The target is a plasmid stabilization protein from Alteromonas, or possibly one domain of it.

Target sequence: MSNLTSYLLSKDAENDIREVVRYTLKNWGEKQVKLYRSALRNQFDKIGTNEVVCKYYSKTLPSVKFTIVKEHFIFYISPPNEKPIIIAVLHKSRDMVRHLSSRSKGTLY

Starting binder: MISEKQIDEAVKEADKYFKKKKKKGKKYTPKELLVISILRLLKNSDISDKQRKYLLKILRELLKEIKKQ

Computed backbone of the complex, before any changes:
Amino acid sequence: MSNLTSYLLSKDAENDIREVVRYTLKNWGEKQVKLYRSALRNQFDKIGTNEVVCKYYSKTLPSVKFTIVKEHFIFYISPPNEKPIIIAVLHKSRDMVRHLSSRSKGTLY
Amino acid sequence: MISEKQIDEAVKEADKYFKKKKKKGKKYTPKELLVISILRLLKNSDISDKQRKYLLKILRELLKEIKKQ
């Protein structure tokens, strides 16, 4: 995790990105992986500099924001005067199951 | 105001919900995944008090929403 970025990636968002890369590589090859990673990075940077026209997840939850890159929603929060935190990168179909391995035995959080 | 009591209460609420969910399978909705991620951030991340307060607010609202499903 870079201390010099304008945003923070949660560990779960990092794992989400790894799954996107794995799936993209398997189905479309390395060239598409490079394009998708670049698109994600560019959007994260825009979130960090507040250059994104965001959508709100719910009118009753204006604190949860999202934006879209290709087939994925990027969910994040932007506390006032703090770096935004990217908390999830989820496929639009919402069929993806997060990889939960390597956690403490029997602990979801 | 942020307190450990408020976080503990949210964790207990989430434990009850996910224990029931686990019996039905491990397929989680986006809202459920956000709850899990926020809990992990609150418990395991080096974030500012302002970020923690903001996350706790969101967590409580999300818990209310997933319980209505």

All structures and binding outcomes here are computed predictions, not measurements.

## Candidate 1

The binder mutations are Pro30Leu, Arg40Asn and Leu41Trp, all in helix 2. Pro30 grazes the target, Arg40 forms a salt bridge with target Asp12 and reaches its tail at Leu108 and Tyr109, and Leu41 rests on target Ser10 and Ile85.

For this binder, the set is predicted to hinder binding, so it is dropped. Leu30 and Trp41 add contacts, but Asn40 only hydrogen-bonds to target Asp12. Losing arginine's charge and reach may outweigh the extra packing.

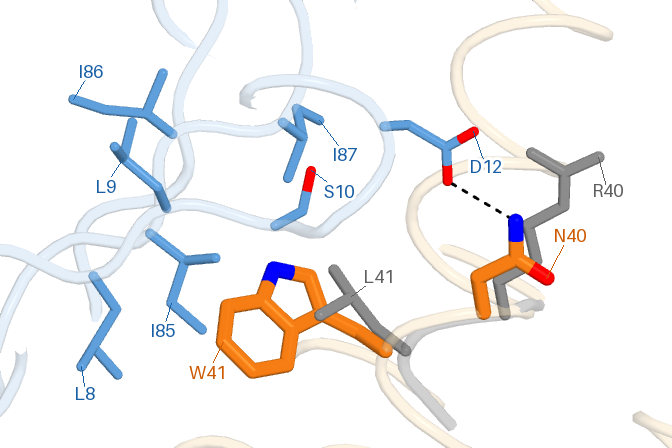
Arg40Asn and Leu41Trp, old side chains gray and new orange, with target residues including Ser10, Asp12 and Ile85 in blue. Throughout, dashed lines are the polar contacts of just the one model drawn; some don't hold up in repeat predictions, and the text doesn't count them.

## Candidate 2

Next come Tyr28Leu, Gln51Ser and Ile58Val. Loop residue Tyr28 touches target Leu108. In helix 3, Gln51 meets target Glu82, Lys83 and Ile85, and Ile58 meets Ser63, Val64 and Ile77.

Relative to the starting binder, the model favors complex formation, and this becomes the working design. Leu28 moves to target Leu100, Ser51 makes only glancing contact, and Val58 keeps Ser63. These sparser contacts do not explain the gain.

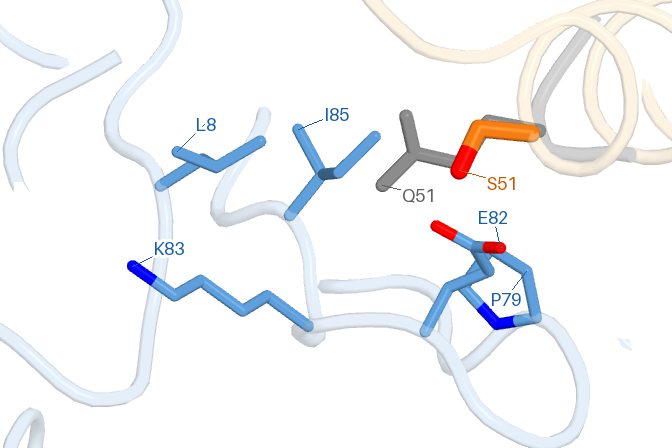
Gln51Ser near target Pro79, Glu82 and Ile85.

## Candidate 3

This candidate carries Phe18Val, Arg40Asn and Glu65Gln. Phe18, in helix 1, lies against the target's tail, Arg40 links Asp12 to that tail, and Glu65 hydrogen-bonds to target Thr60.

Following these mutations, the modelled complex is far less stable. Gln65 keeps its bond, but Val18 loses contact and Asn40 holds only target Asp12. The binder shifts and its Asp15 releases target Tyr109, suggesting that the tail needs larger side chains to hold it.

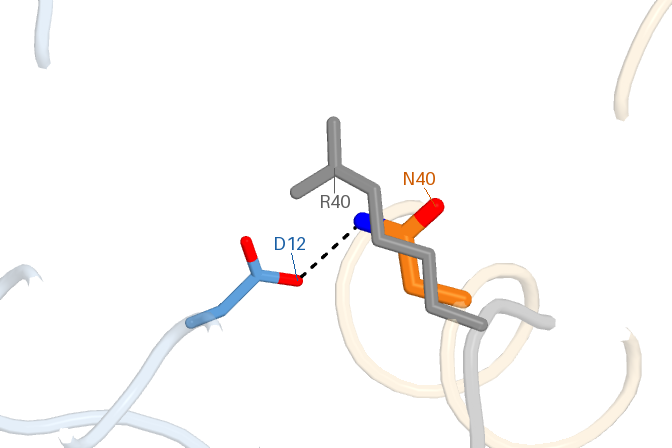
Arg40Asn beside target Asp12, with the old binder superposed on the new pose.

## Candidate 4

Consider Asp15Glu, Phe18Leu and Leu34Phe. Asp15 hydrogen-bonds to target Tyr109, Phe18 covers Leu108 and Tyr109, and Leu34 sits on target Tyr57, Phe75 and Ile87.

The mutations have essentially no predicted effect on binding, and the working design stays. Glu15 loses its bonds and Leu18 keeps only Tyr109, while Phe34 additionally reaches target Val64 and Ala88. Broader hydrophobic packing may offset a looser tail.

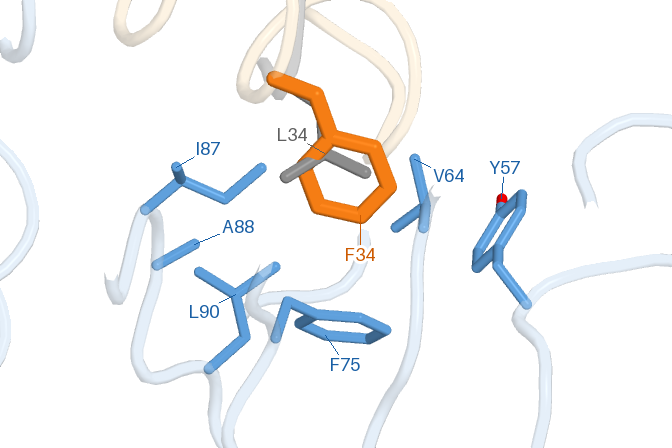
Leu34Phe among target Tyr57, Val64, Phe75 and Ile87.

## Candidate 5

Val58Ile, Glu61Arg and Glu65Pro all fall in helix 3. Val58 touches target Ser63, Glu61 brushes Leu61 and Ser63, and Glu65 contacts target Thr60 and Leu61.

For this binder, the trio is expected to hinder binding severely. The model cannot place the binder reliably, so new contacts are unknown. Proline lacks the backbone NH that a helix needs and may distort it, though the charge reversal could also contribute.

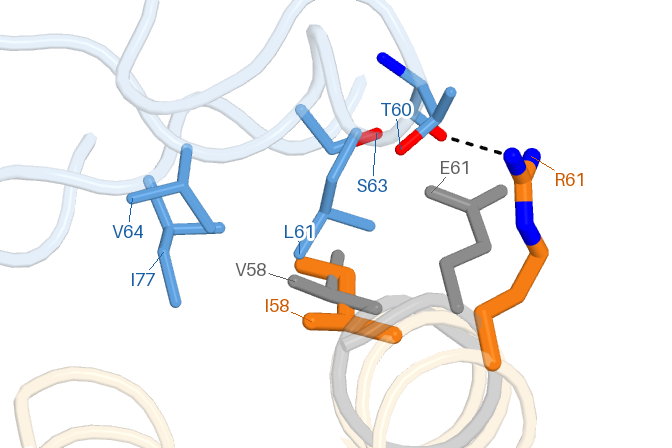
Val58Ile and Glu61Arg near target Leu61, Ser63 and Ile77.

## Candidate 6

The mutations are Lys31Leu, Leu41Glu and Ile47Tyr. Lys31 contacts target Tyr57 and Leu61, Leu41 rests on Ser10 and Ile85, and loop residue Ile47 skims target Leu8.

Relative to the working design, they seem to favor the modelled complex, and all three are carried forward. Leu31 keeps both neighbors, Glu41 hydrogen-bonds to the backbone of target Lys11, and Tyr47 covers Leu8 and Ile85. The tyrosine plausibly takes over hydrophobic packing while the glutamate adds a polar anchor.

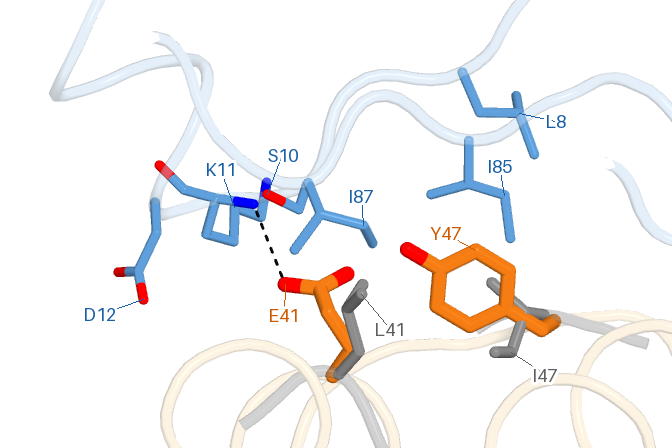
Leu41Glu and Ile47Tyr beside target Leu8, Lys11 and Ile85.

## Candidate 7

Now take Val11Ile, Leu33Tyr and Glu41Leu. Val11 grazes target Tyr109, Leu33 packs against target Leu90, Arg98 and Leu100, and Glu41 binds the Lys11 backbone.

Following these mutations, the complex is predicted to be less stable. Ile11 changes little, and Tyr33 gains a hydrogen bond to target Asp16 but leaves Arg98. Leu41 cannot make glutamate's backbone bond, a possible source of the loss.

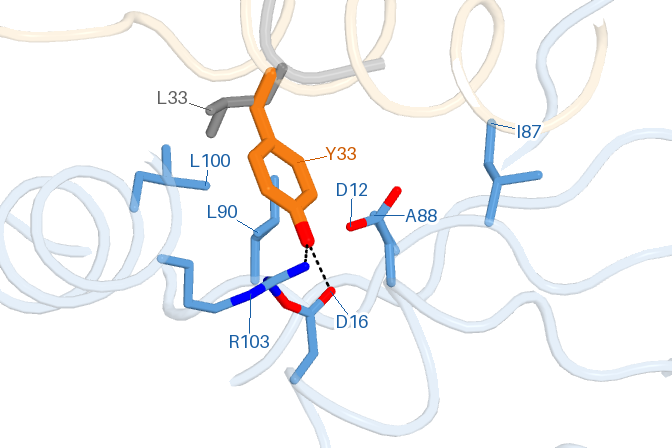
Leu33Tyr near target Asp16, Leu90 and Leu100.

## Candidate 8

This candidate combines Leu33Ile, Asn44Glu and Ile66Val. Only Leu33 has steady partners, target Leu90, Arg98 and Leu100.

The combination weakens predicted binding. Glu44 gains a backbone hydrogen bond with target Lys11, and Val66 stays clear. Ile33 keeps Leu90 but trades its other partners for target Arg103, so this site may prefer leucine's shape.

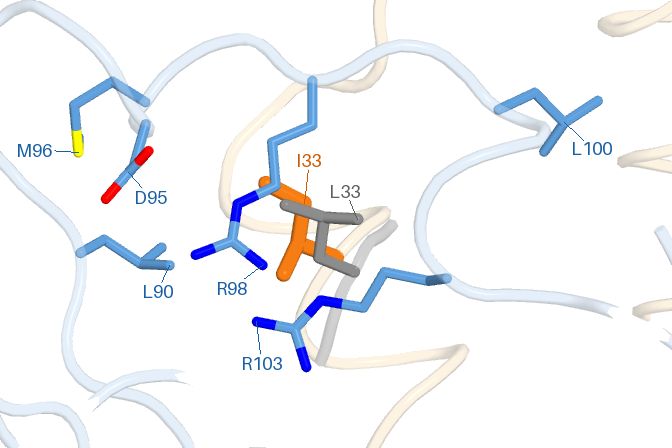
Leu33Ile near target Leu90, Arg98 and Arg103.

## Candidate 9

Next are Ala14Gly, Val58Leu and Glu65Phe. Ala14 touches target Tyr109, Val58 now rests on target Ile77, and Glu65 bonds to Thr60.

For this binder, the mutations greatly hinder computed binding. Leu58 adds target Ser63, but Phe65 loses the hydrogen bond, and Gly14 and Phe18 both leave the target's tail. Glycine removes a packing methyl group and may also loosen helix 1.

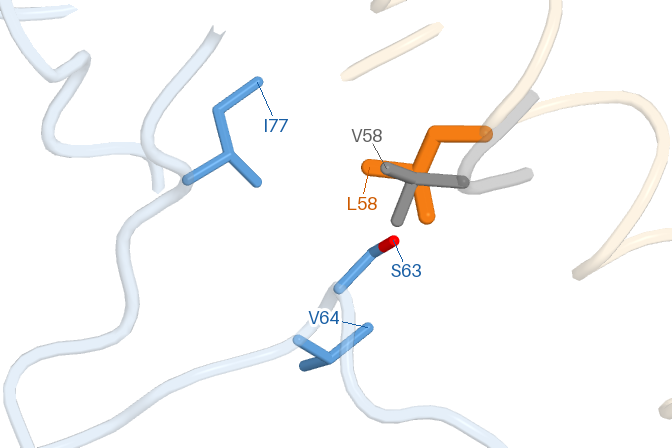
Val58Leu beside target Ser63, Val64 and Ile77.

## Candidate 10

The mutations are Val11Phe, Glu41Thr and Glu65Asn. Val11 lies at the edge of target Tyr109, Glu41 contacts target Ser10 and Lys11, and Glu65 contacts Thr60 and Leu61.

Relative to the working design, the prediction disfavors complex formation. Phe11 reaches Tyr109 while binder Ala14 loses it, and Asn65 preserves its contacts. Thr41 loses the bond to Lys11, perhaps being too short and uncharged.

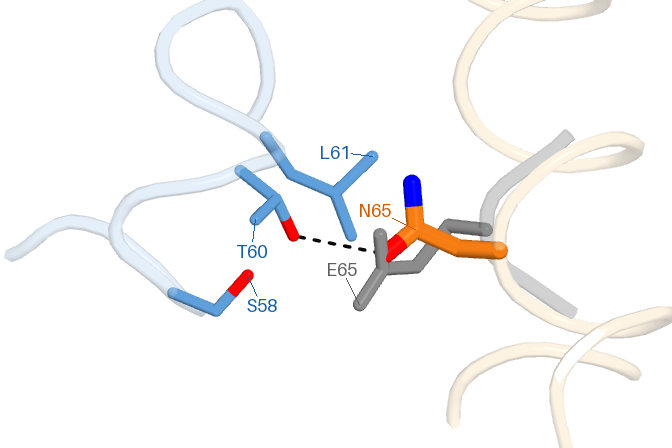
Glu65Asn beside target Ser58, Thr60 and Leu61.

## Candidate 11

Consider Leu34Phe, Tyr54Trp and Leu62Lys. Leu34 packs against target Phe75 and Ile87, Tyr54 against target Ile77 through Pro80, and Leu62 against Leu61 and Val64.

Following these mutations, the modelled complex is much less stable. Trp54 keeps most of its partners, Phe34 moves to target Leu61 and Val64, and Lys62 loses contact. Phe34 was tolerated in candidate 4, so a charge facing this hydrophobic patch is a likelier cause, though untested alone.

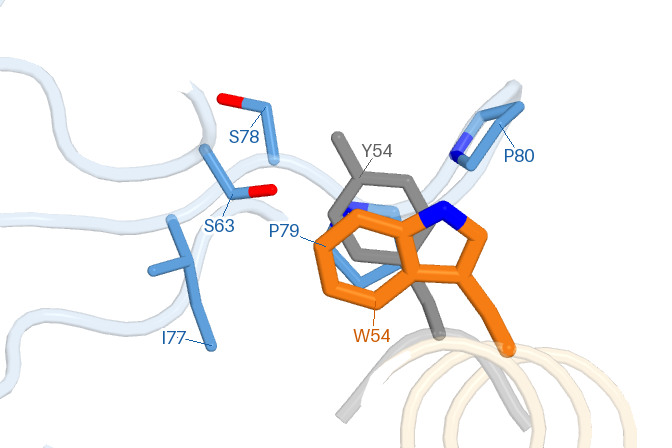
Tyr54Trp against target Ser63, Ile77, Pro79 and Pro80.

## Candidate 12

Leu31Ile, Leu39Gln and Glu41Gln all alter helix 2. Leu31 touches target Tyr57 and Leu61, Leu39 touches Tyr109, and Glu41 binds the target's Lys11 backbone.

The set sharply weakens predicted binding. Each residue gives up a partner: Ile31 loses Leu61, Gln39 loses Tyr109, and Gln41 loses Lys11, while the binder shifts. Since glutamine matches glutamate in length, charge may matter at position 41.

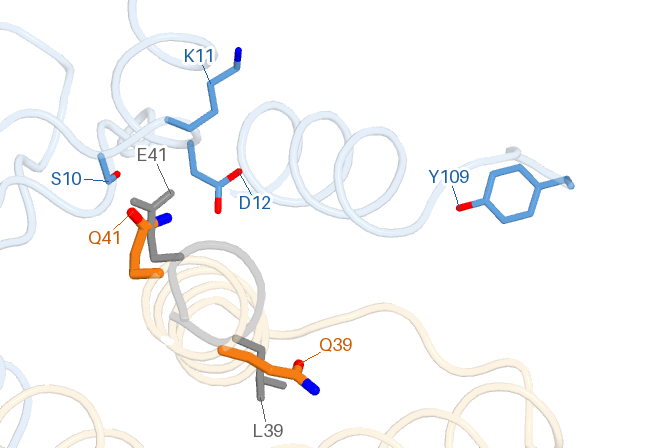
Glu41Gln and Leu39Gln near target Ser10, Lys11 and Tyr109.

## Candidate 13

This candidate carries Arg40Asn, Leu62Met and Glu65Phe. Arg40 pairs with target Asp12, bonds to the Ser101 and Leu108 backbones, and touches Tyr109. Leu62 covers target Leu61 and Val64, and Glu65 bonds to Thr60.

For this binder, the mutations are expected to hinder binding. Met62 preserves its packing, Phe65 exchanges Thr60 for target Ser58, and Asn40 reaches only Asp12. The pose moves and binder Ala14 and Asp15 lose hold of Tyr109, suggesting that arginine helps position the tail.

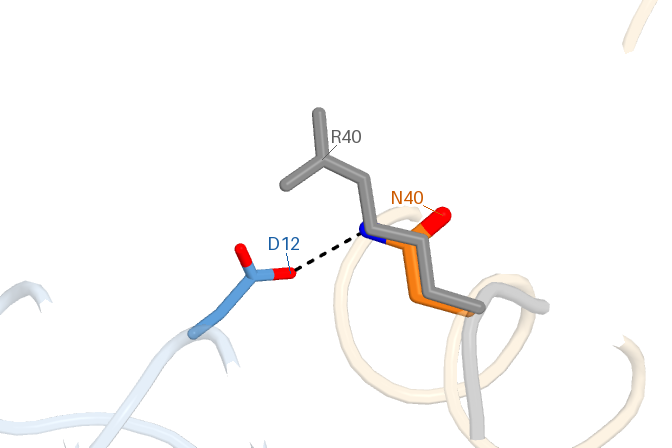
Arg40Asn and target Asp12, with the old binder overlaid on the new pose.

## Candidate 14

Now take Leu39Ala, Lys43Met and Leu55Arg. Leu39 and Lys43 both touch target Tyr109, while Leu55 sits on target Ile77 and Ile85.

Relative to the working design, the model strongly disfavors complex formation. Met43 moves to target Leu108, and Ala39 and Arg55 make only faint contact. Alanine is probably too small for its site, and arginine too polar for two isoleucines.

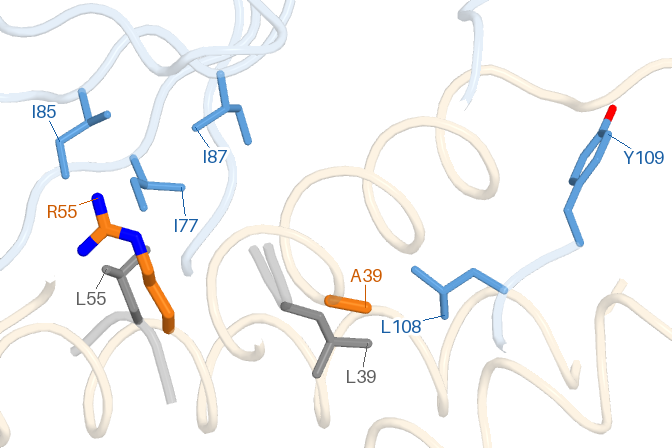
Leu55Arg and Leu39Ala near target Ile77, Ile85, Leu108 and Tyr109.

## Candidate 15

The mutations are Leu28Ala, Ile36Thr and Glu65Met. Leu28 now has no steady partner, Ile36 packs against target Leu108 and Tyr109, and Glu65 bonds to target Thr60.

Following these mutations, the computed complex is less stable. Ala28 stays clear, Met65 keeps only target Leu61, and Thr36 leaves the tail, as does binder Ala14. A smaller, polar side chain probably supports that nonpolar surface poorly.

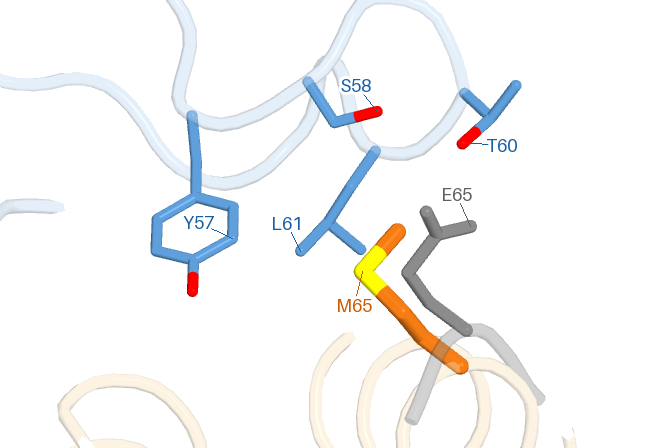
Glu65Met beside target Thr60 and Leu61.

## Candidate 16

Consider Leu31Val, Ser37Arg and Arg40His. Leu31 touches target Tyr57 and Leu61, Ser37 hydrogen-bonds to target Asp12 and Arg98, and Arg40 links Asp12 to the tail.

The set weakens predicted binding. Arg37 gains a salt bridge with target Asp16, but Val31 loses Leu61 and His40 only hydrogen-bonds to Asp12. The new ion pair apparently cannot make up for these losses.

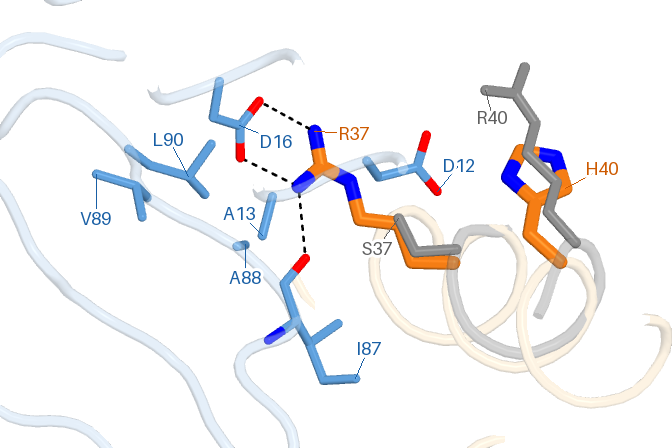
Ser37Arg and Arg40His near target Asp12, Asp16 and Ile87.

## What the predictions favor

The best design is candidate 6, predicted to bind far better than the start, with a confidently modelled interface. It carries Tyr28Leu, Lys31Leu, Leu41Glu, Ile47Tyr, Gln51Ser and Ile58Val.

Final binder: MISEKQIDEAVKEADKYFKKKKKKGKKLTPLELLVISILRELKNSDYSDKSRKYLLKVLRELLKEIKKQ

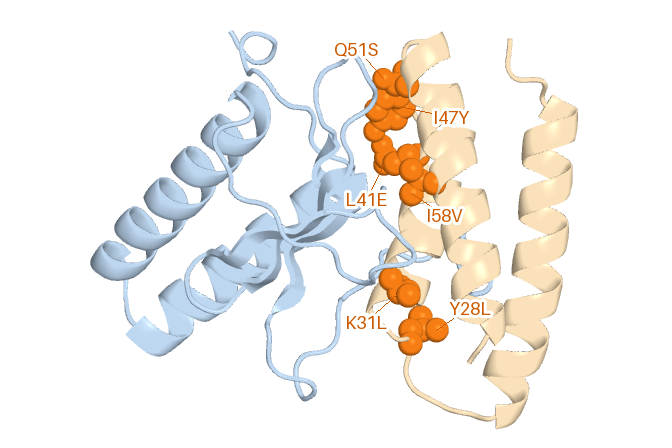
The final complex, target pale blue and binder pale orange, with side chains that differ from the start as orange spheres.

Because mutations come in threes, each position's preference is an inference. The predictions favor enclosing target Leu108 and Tyr109 with nonpolar binder residues Ala14, Phe18, Ile36 and Leu39, supported by hydrogen bonds from Asp15. They favor a long, positive Arg40 linking that tail to target Asp12, and a negative Glu41 at the Lys11 backbone.

Elsewhere the target mostly wants hydrophobic side chains: binder Leu31 and Leu62 around target Leu61, Leu33 on Leu90, and Leu34 on Phe75 and Ile87. Binder Tyr47, Tyr54, Leu55 and Val58 cover the surface formed by target Leu8, Ile77 and Ile85, while Glu65 supplies a hydrogen bond to target Thr60.

Avoid shortening Arg40, replacing Glu41 or Glu65, putting small or polar residues in the nonpolar positions around the tail, adding charge at 55 or 62, and placing glycine or proline within the contact helices. New contacts elsewhere rarely compensate in these predictions when the hold on the target's tail loosens.